A minibinder against a DUF469 family protein from Microvirga

The site on this Microvirga DUF469 family protein poses a mixed chemical problem. Tryptophans, prolines and isoleucines offer nonpolar surface to cover, but they lie among carboxylates and amides that are costly to strip of water unless they find new partners. All structures and binding effects described here are computed, and none is an experimental measurement.

The target sequence is MNNEPCDRRSGKPLSEYVKIVADELPIDAVGLWQIVPQGRLGFGFEGEALTDFVRRCIAELLSRGAVPVVGGGESEHEWIVQRQYGSTPEEIIDNVVREWLANGARDEDPGGLWFALREYVWMPPG

The starting binder, 64 residues long, is MTAEEKRIAKSLEKHFKVLVEKAKNGEIDVSLEKIEKFYDKAMSNLDNHSYFREFLYFFRNAVH

Computed backbone of the complex, before any changes:
Amino acid sequence: MNNEPCDRRSGKPLSEYVKIVADELPIDAVGLWQIVPQGRLGFGFEGEALTDFVRRCIAELLSRGAVPVVGGGESEHEWIVQRQYGSTPEEIIDNVVREWLANGARDEDPGGLWFALREYVWMPPG
Amino acid sequence: MTAEEKRIAKSLEKHFKVLVEKAKNGEIDVSLEKIEKFYDKAMSNLDNHSYFREFLYFFRNAVH
Repeated sequence: MNNEPCDRRSGKPLSEYVKIVADELPIDAVGLWQIVPQGRLGFGFEGEALTDFVRRCIAELLSRGAVPVVGGGESEHEWIVQRQYGSTPEEIIDNVVREWLANGARDEDPGGLWFALREYVWMPPG
Repeated sequence: MTAEEKRIAKSLEKHFKVLVEKAKNGEIDVSLEKIEKFYDKAMSNLDNHSYFREFLYFFRNAVH
């Protein structure tokens, strides 16, 4: 039997949540501002455990073909790819997490980083 | 409406449409009235992220 952490309200196990968030990618991008509070408030993670949770969620999103994005702002594009984090999943995870921790491990906001499937993303060469 | 609020509103609308479709098709056991209540509450409070998080919590419990 697996004694994995569960969400405090729903009882959903961690492995189920990670799968659910990535399964929602066809509906809409998934943002750090959703992931971080789920780890902190939903599962009660802090410190290294919270960091591991965030890493695991990003890894699953990338494995499903999502890429890091931000909103298009004034442009006609809903999402714009963010290539500054690297090209491999490991590079992207490491750099996104490093930036998040450097900014105080905040819950983030909707104006920050999201992950979206490529069909929703403007990907100029670069 | 701020750029962040517009982004939240768009995400809410996308998830709301999925809930309505599933409820109409009998795929989930949640009334249209309850779905609309959660949606309206979140859409009326775009500057308070906790309402969006409550909507997503509702969505995930209904669908998954």

The binder engages through helices 1 and 3. On helix 1, Arg7 lies against target Trp79 and Trp114, while Lys14, His15 and Val18 gather around target Ile27. Binder Ile8 joins His49 and Phe52 of helix 3 on target Trp33, and the binder's C-terminal end reaches target Ile20 and Glu24. Each variant is made from, and compared with, the best design so far, which I call the template.

F52N is predicted to weaken binding greatly. Binder Phe52 rests against target Trp33 and Gln34, whereas asparagine finds no lasting partner, and binder His49 also lets go of target Trp33 and Pro110. Other helix 3 residues move onto that surface, but apparently cannot make up for the ring.

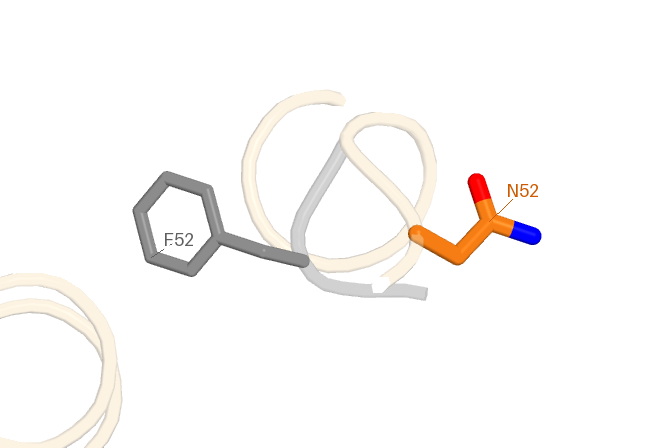
F52N, with the old binder laid onto the new pose, the old side chain gray and the new one orange; target residues, blue in close-ups, are too distant to appear here. Throughout, dashed lines are the polar contacts of just the one model drawn; the description keeps to bonds found in a majority of the models.

Y57S leaves predicted binding about the same. Binder Tyr57 lies along Arg9 and Ser10 in a target loop, and serine only grazes Arg9. That packing seems to be worth little, and the template stays as it is.

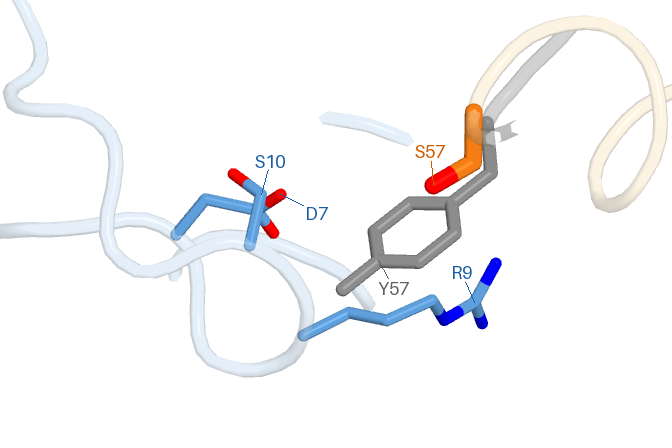
Y57S beside target Asp7, Arg9 and Ser10.

With E4S/F52L/Y57D, predicted binding is essentially unchanged. Binder Ser4 replaces a charge repulsion with hydrogen bonds to target Asp109 and the Gly111 backbone, but binder Asp57 introduces a new repulsion near target Asp7. Binder Leu52 still covers target Trp33, though not Gln34. Leucine may be a passable substitute for the ring, or gains and losses may cancel. None of these swaps is kept.

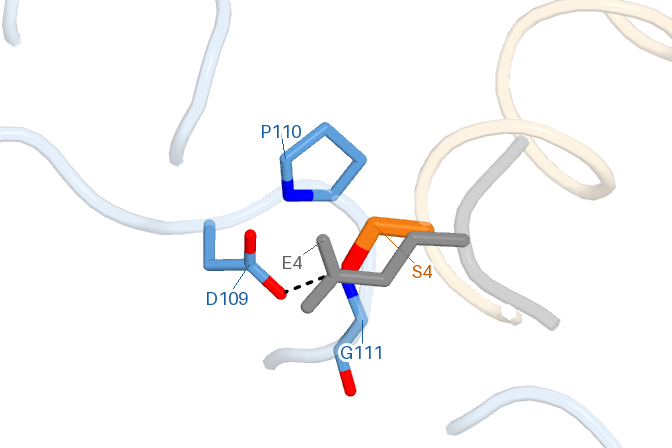
E4S with target Asp109, Pro110 and Gly111.

L56K reduces predicted binding. Binder Leu56 leans on target Gln34, while lysine instead forms a salt bridge with target Glu24. Meanwhile binder Ile8 and His49 lose target Trp33, and binder Phe52 loses Gln34. The ion pair probably does not repay the disturbed packing.

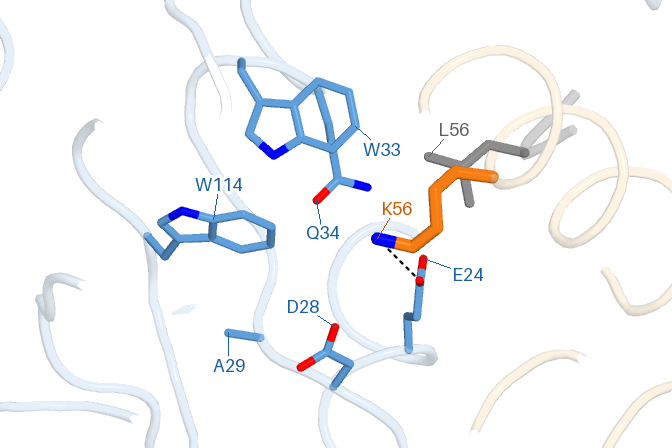
L56K among target Glu24, Asp28, Ala29, Trp33, Gln34 and Trp114.

I8V/H15N/F52S is predicted to weaken binding severely. The original side chains touch target Trp33, Pro110, Ile27 and Gln34 between them, and all three replacements are smaller. The variant cannot be placed reliably on the target, so there are no new contacts to interpret and no way to divide the blame.

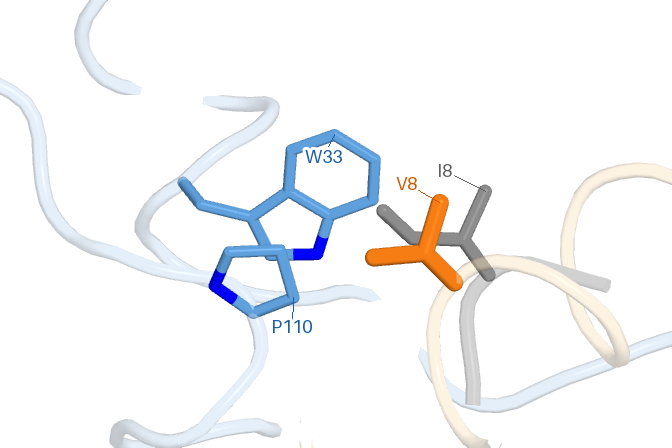
I8V with target Trp33 and Pro110.

E4A/S11N is predicted to strengthen binding, and becomes the template. Binder Ala4 keeps contact with target Pro110 without holding a carboxylate near target Asp109. Binder Asn11 preserves the serine's hydrogen bond to target Asp28 and also reaches Trp114. Relief of repulsion and a closer fit are both plausible reasons, but the swaps arrive together and neither can claim the gain alone.

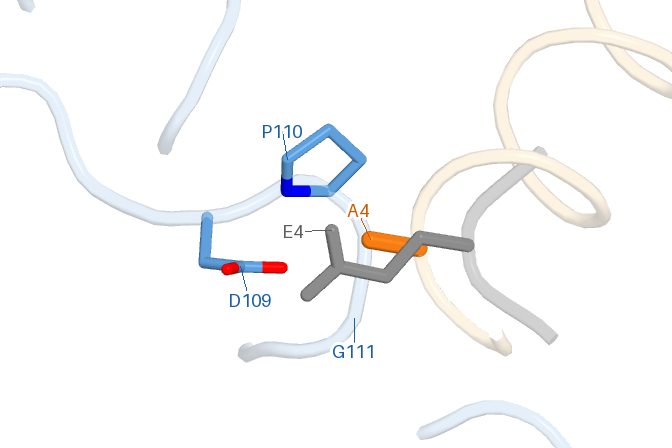
E4A next to target Asp109, Pro110 and Gly111.

F52S, made alone on this template, sharply reduces predicted binding. Serine keeps no stable hold on target Trp33 or Gln34, and binder His49 again comes away from target Trp33 and Pro110. The resemblance to the asparagine variant suggests that a large side chain at binder position 52 helps seat this whole stretch of helix 3.

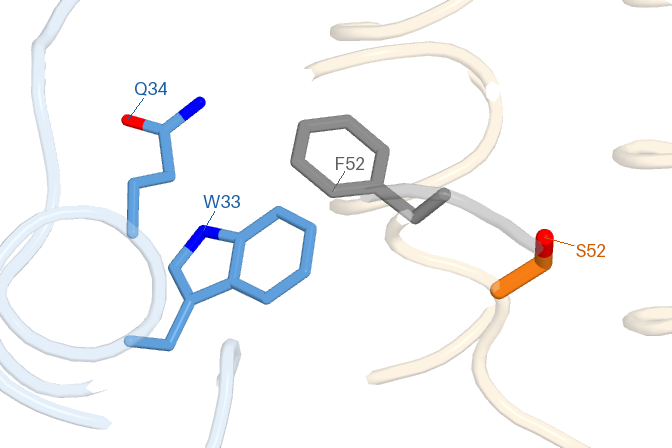
F52S with target Trp33 and Gln34.

F52Y improves predicted binding and is carried forward. Binder Tyr52 retains the ring's packing against target Trp33 and Gln34 and adds a hydrogen bond to Gln34. This is a single swap, so the credit is its own. The likely explanation is that tyrosine gives the amide a polar partner without sacrificing cover for the tryptophan.

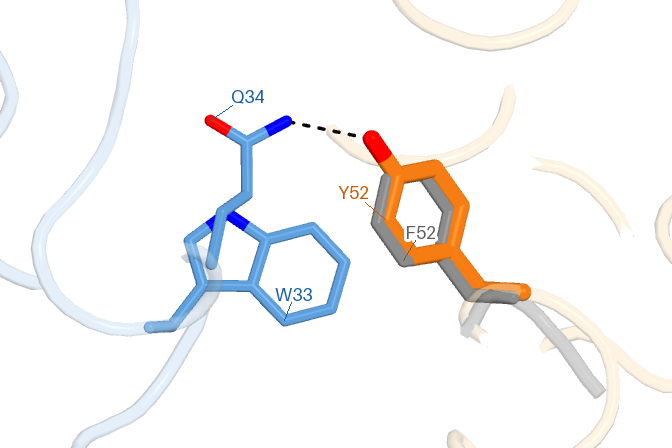
F52Y with target Trp33 and Gln34.

I8V/H49L/R53F is predicted to strengthen binding, and all three swaps enter the template. Binder Val8 and Leu49 touch target Trp33 and Pro110, as their predecessors do. Binder Arg53, which by now lies against target Leu41, gives way to a phenylalanine spanning target Trp33, Gln34 and Pro37. Binder Tyr52 stops packing against Gln34 but keeps its hydrogen bond. I read the joint effect as a more nonpolar enclosure for the tryptophan.

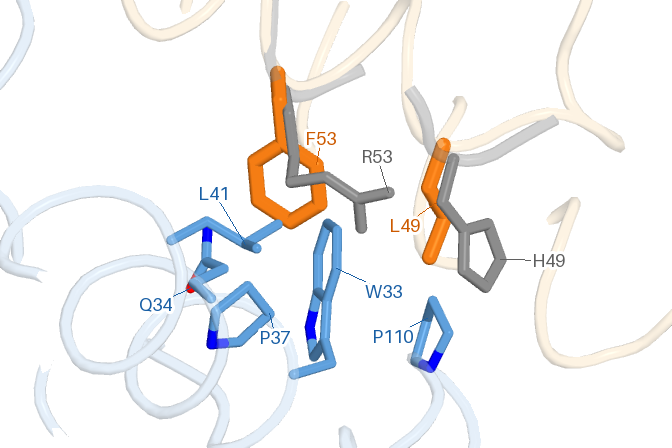
R53F and H49L with target Trp33, Gln34, Pro37, Leu41 and Pro110.

A4S/F53Y/Y57H makes no appreciable difference to predicted binding and is not kept. Binder Ser4 hydrogen-bonds to target Asp109 and the Gly111 backbone. Binder Tyr53 bonds to the backbone of target Trp33 but loses Gln34, and binder His57 retains only target Arg9. Added hydrogen bonds need not bring a net gain, perhaps because they replace equally good ones to water.

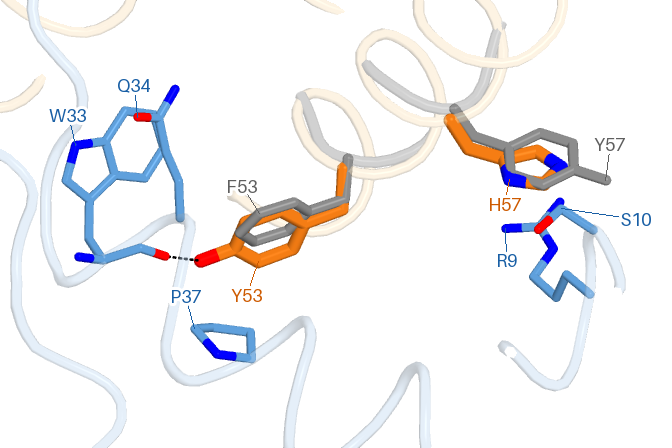
F53Y and Y57H with target Arg9, Ser10, Trp33, Gln34 and Pro37.

With K10F/Y52Q, predicted binding is greatly reduced. Binder position 10 is marginal before and after, brushing target Glu78 as lysine and Asp28 as phenylalanine. Binder Gln52 still touches target Trp33 but lacks the hydrogen bond to Gln34, and binder Phe53 slips off both residues. The contacts point toward the loss of tyrosine, although this pair does not isolate it.

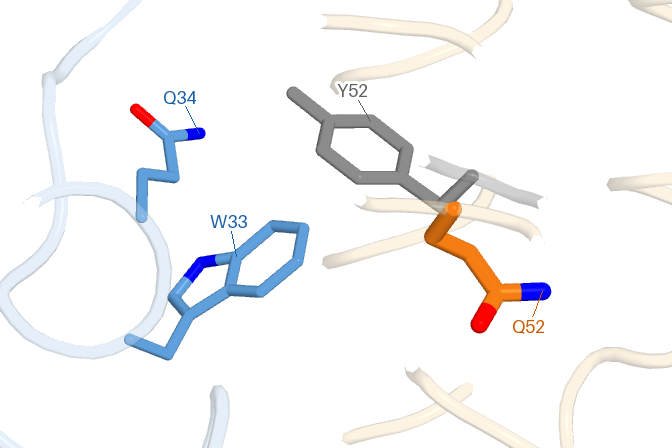
Y52Q with target Trp33 and Gln34.

K10S leaves predicted binding where it was, and the template stands. Lysine and serine both make only glancing contact with target Glu78, so there appears to be little to lose by shortening this side chain.

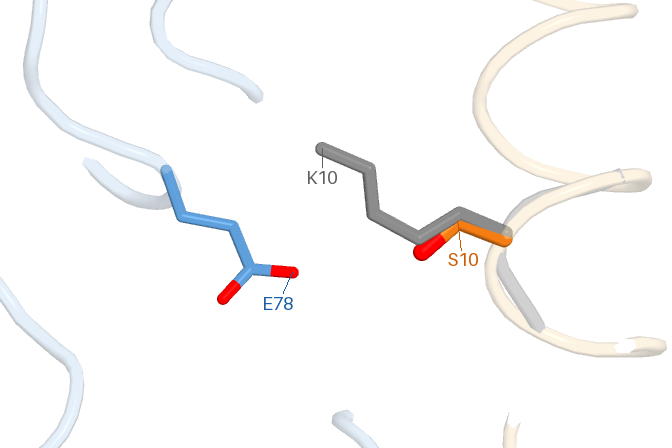
K10S near target Glu78.

For R7F/L49I, predicted binding is about unchanged. Binder Phe7 gives up the arginine's salt bridge to target Glu78, keeps Trp79 and Trp114, and spreads onto target Gly71, Pro110 and Gly111. Binder Ile49 loses target Pro110, however, and binder Phe53 loses Trp33. Wider packing in one place may be offset by poorer packing in another, and neither swap is adopted.

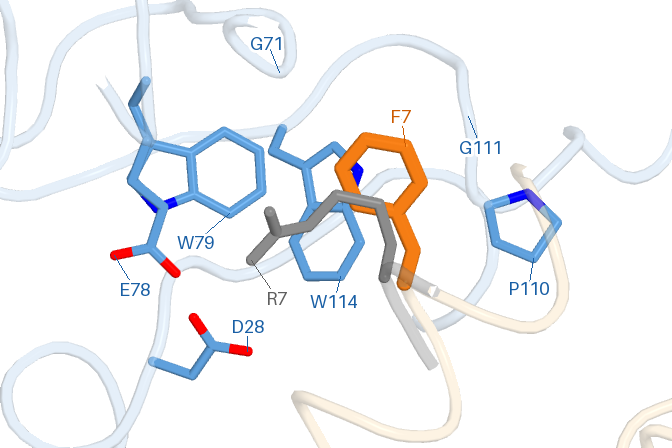
R7F among target Asp28, Gly71, Glu78, Trp79, Pro110, Gly111 and Trp114.

N11Y/K14I/F53H is predicted to weaken binding by a wide margin. Binder Tyr11 abandons the hydrogen bond to target Asp28 and presses on Trp33, while binder Ile14 cannot form the lysine's salt bridges to target Asp28 and Glu78. On helix 3, His53 loses target Gln34, Leu49 loses target Trp33, and Tyr52 loses its hydrogen bond. Depriving Asp28 of two polar partners could be costly, as could crowding the tryptophan, and the effects cannot be separated here.

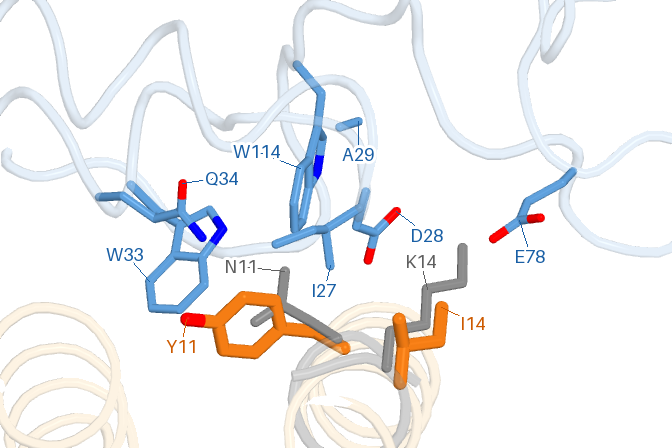
N11Y and K14I with target Ile27, Asp28, Ala29, Trp33, Gln34, Glu78 and Trp114.

A4T/K14R/V18L has no clear effect on predicted binding. Each replacement does its predecessor's job: binder Thr4 meets target Pro110, binder Arg14 keeps both salt bridges, and binder Leu18 sits on target Ile27. The extra bulk seems to fit without adding anything, so the template is retained.

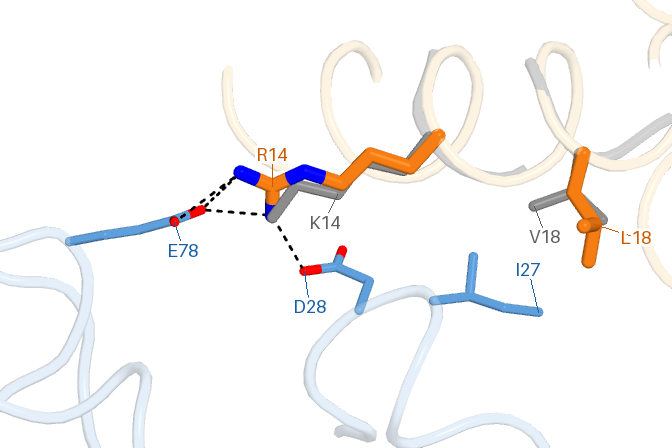
K14R and V18L with target Ile27, Asp28 and Glu78.

After H64R, predicted binding is much the same. The binder's terminal residue stays on target Ile20 but loses its hydrogen bond to Glu24, and binder Phe59 and Arg60 no longer pack against that glutamate. This end of the interface appears forgiving, and histidine stays.

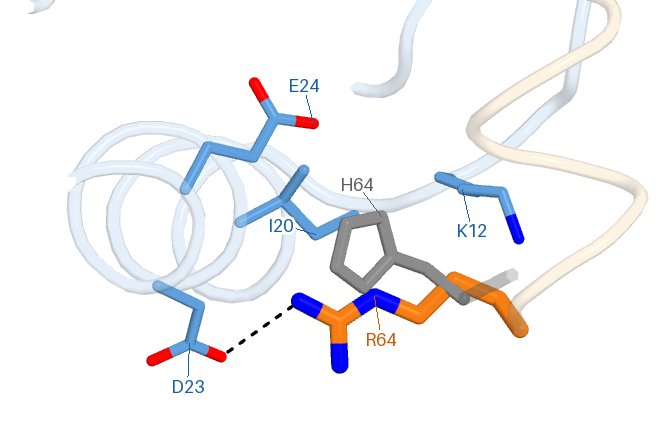
H64R with target Lys12, Ile20, Asp23 and Glu24.

R7A/Y52F leaves predicted binding roughly level and is not carried forward. Binder Ala7 keeps target Trp114 but loses Glu78 and Trp79. Binder Phe52 packs against target Trp33 and Gln34, and binder Asn11 now supplies a hydrogen bond to Gln34. That replacement bond might explain why the tyrosine hydroxyl, helpful earlier, can be spared in this combination.

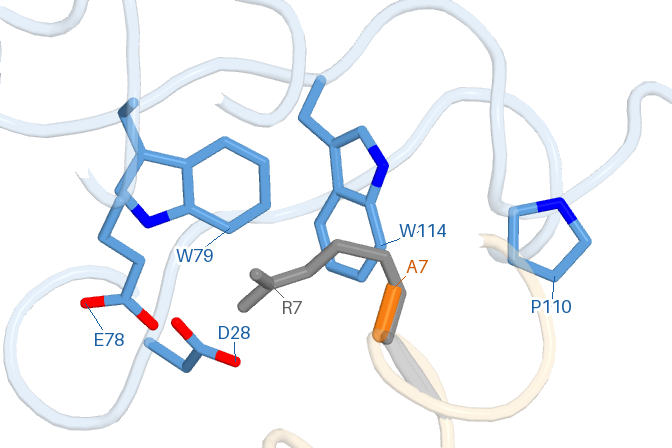
R7A with target Asp28, Glu78, Trp79, Pro110 and Trp114.

With K14L, predicted binding is effectively unchanged, and the template keeps its lysine. Binder Leu14 preserves the packing on target Ile27 and Asp28 but loses both salt bridges, while binder Lys10 picks up target Glu78. The charge at position 14 thus looks dispensable, at least while binder Asn11 still attends to Asp28.

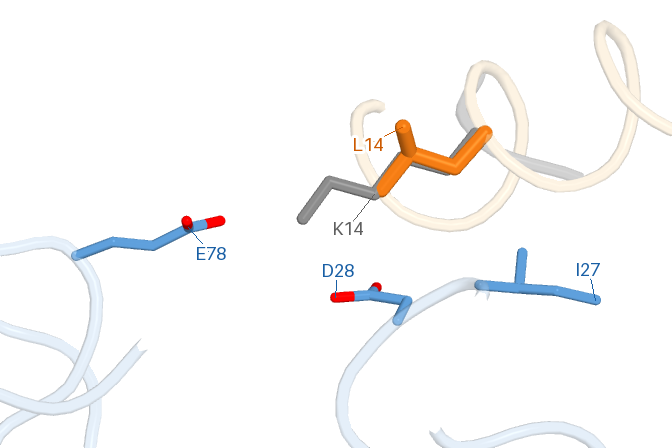
K14L with target Ile27, Asp28 and Glu78.

V18A/Y52E/E54Q is predicted to weaken binding greatly. Binder Ala18 still reaches target Ile27, but binder Gln54 loses the salt bridge to target Arg9. Binder Glu52 touches target Trp33 without bonding to Gln34, and binder Phe53 leaves both, just as it does beside Gln52. The repeated pattern implicates position 52, though the other swaps may contribute.

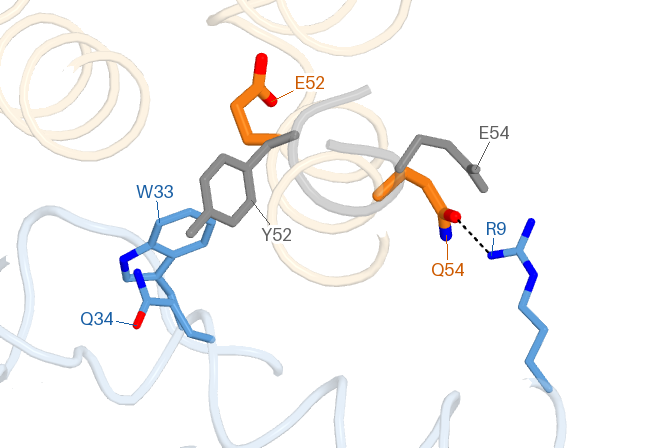
Y52E and E54Q with target Arg9, Trp33 and Gln34.

The best design overall carries E4A/I8V/S11N/H49L/F52Y/R53F. Its predicted binding is much improved over the start, and its interface is modelled with confidence. Its sequence is MTAAEKRVAKNLEKHFKVLVEKAKNGEIDVSLEKIEKFYDKAMSNLDNLSYYFEFLYFFRNAVH

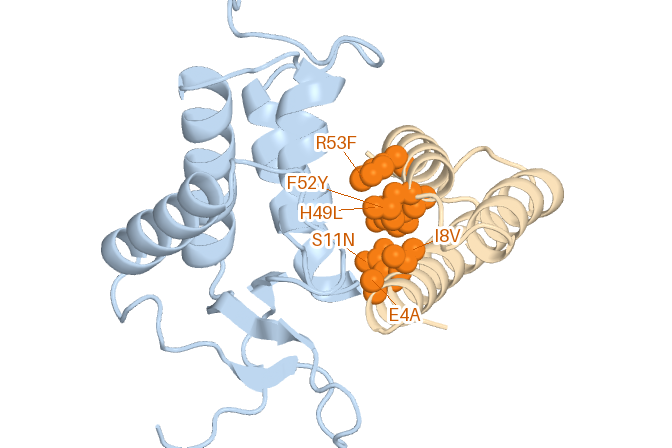
The final complex, with the target pale blue, the binder pale orange and the side chains that differ from the start as orange spheres.

The predictions favor, above all, a nonpolar enclosure around target Trp33 with a hydrogen-bond partner for Gln34. Binder position 52 is the most clearly sensitive: tyrosine is preferred, phenylalanine serves, and leucine is tolerated in one combination. Every variant with asparagine, serine, glutamine or glutamate there fares far worse. Around it, binder Val8, Leu49 and Phe53 are favored as a group, covering target Pro37 and Pro110 as well, while lysine at position 56 is best avoided.

On helix 1, the predictions favor a small, uncharged residue at position 4, near target Asp109, together with asparagine at position 11 to bond with target Asp28. They caution against combining a bulky residue at 11 with the loss of both polar partners of that aspartate. Binder positions 7, 10, 14, 18, 57 and 64 each accept some substitution with little predicted change, so they offer room for variation as long as the packing around target Trp33 is preserved.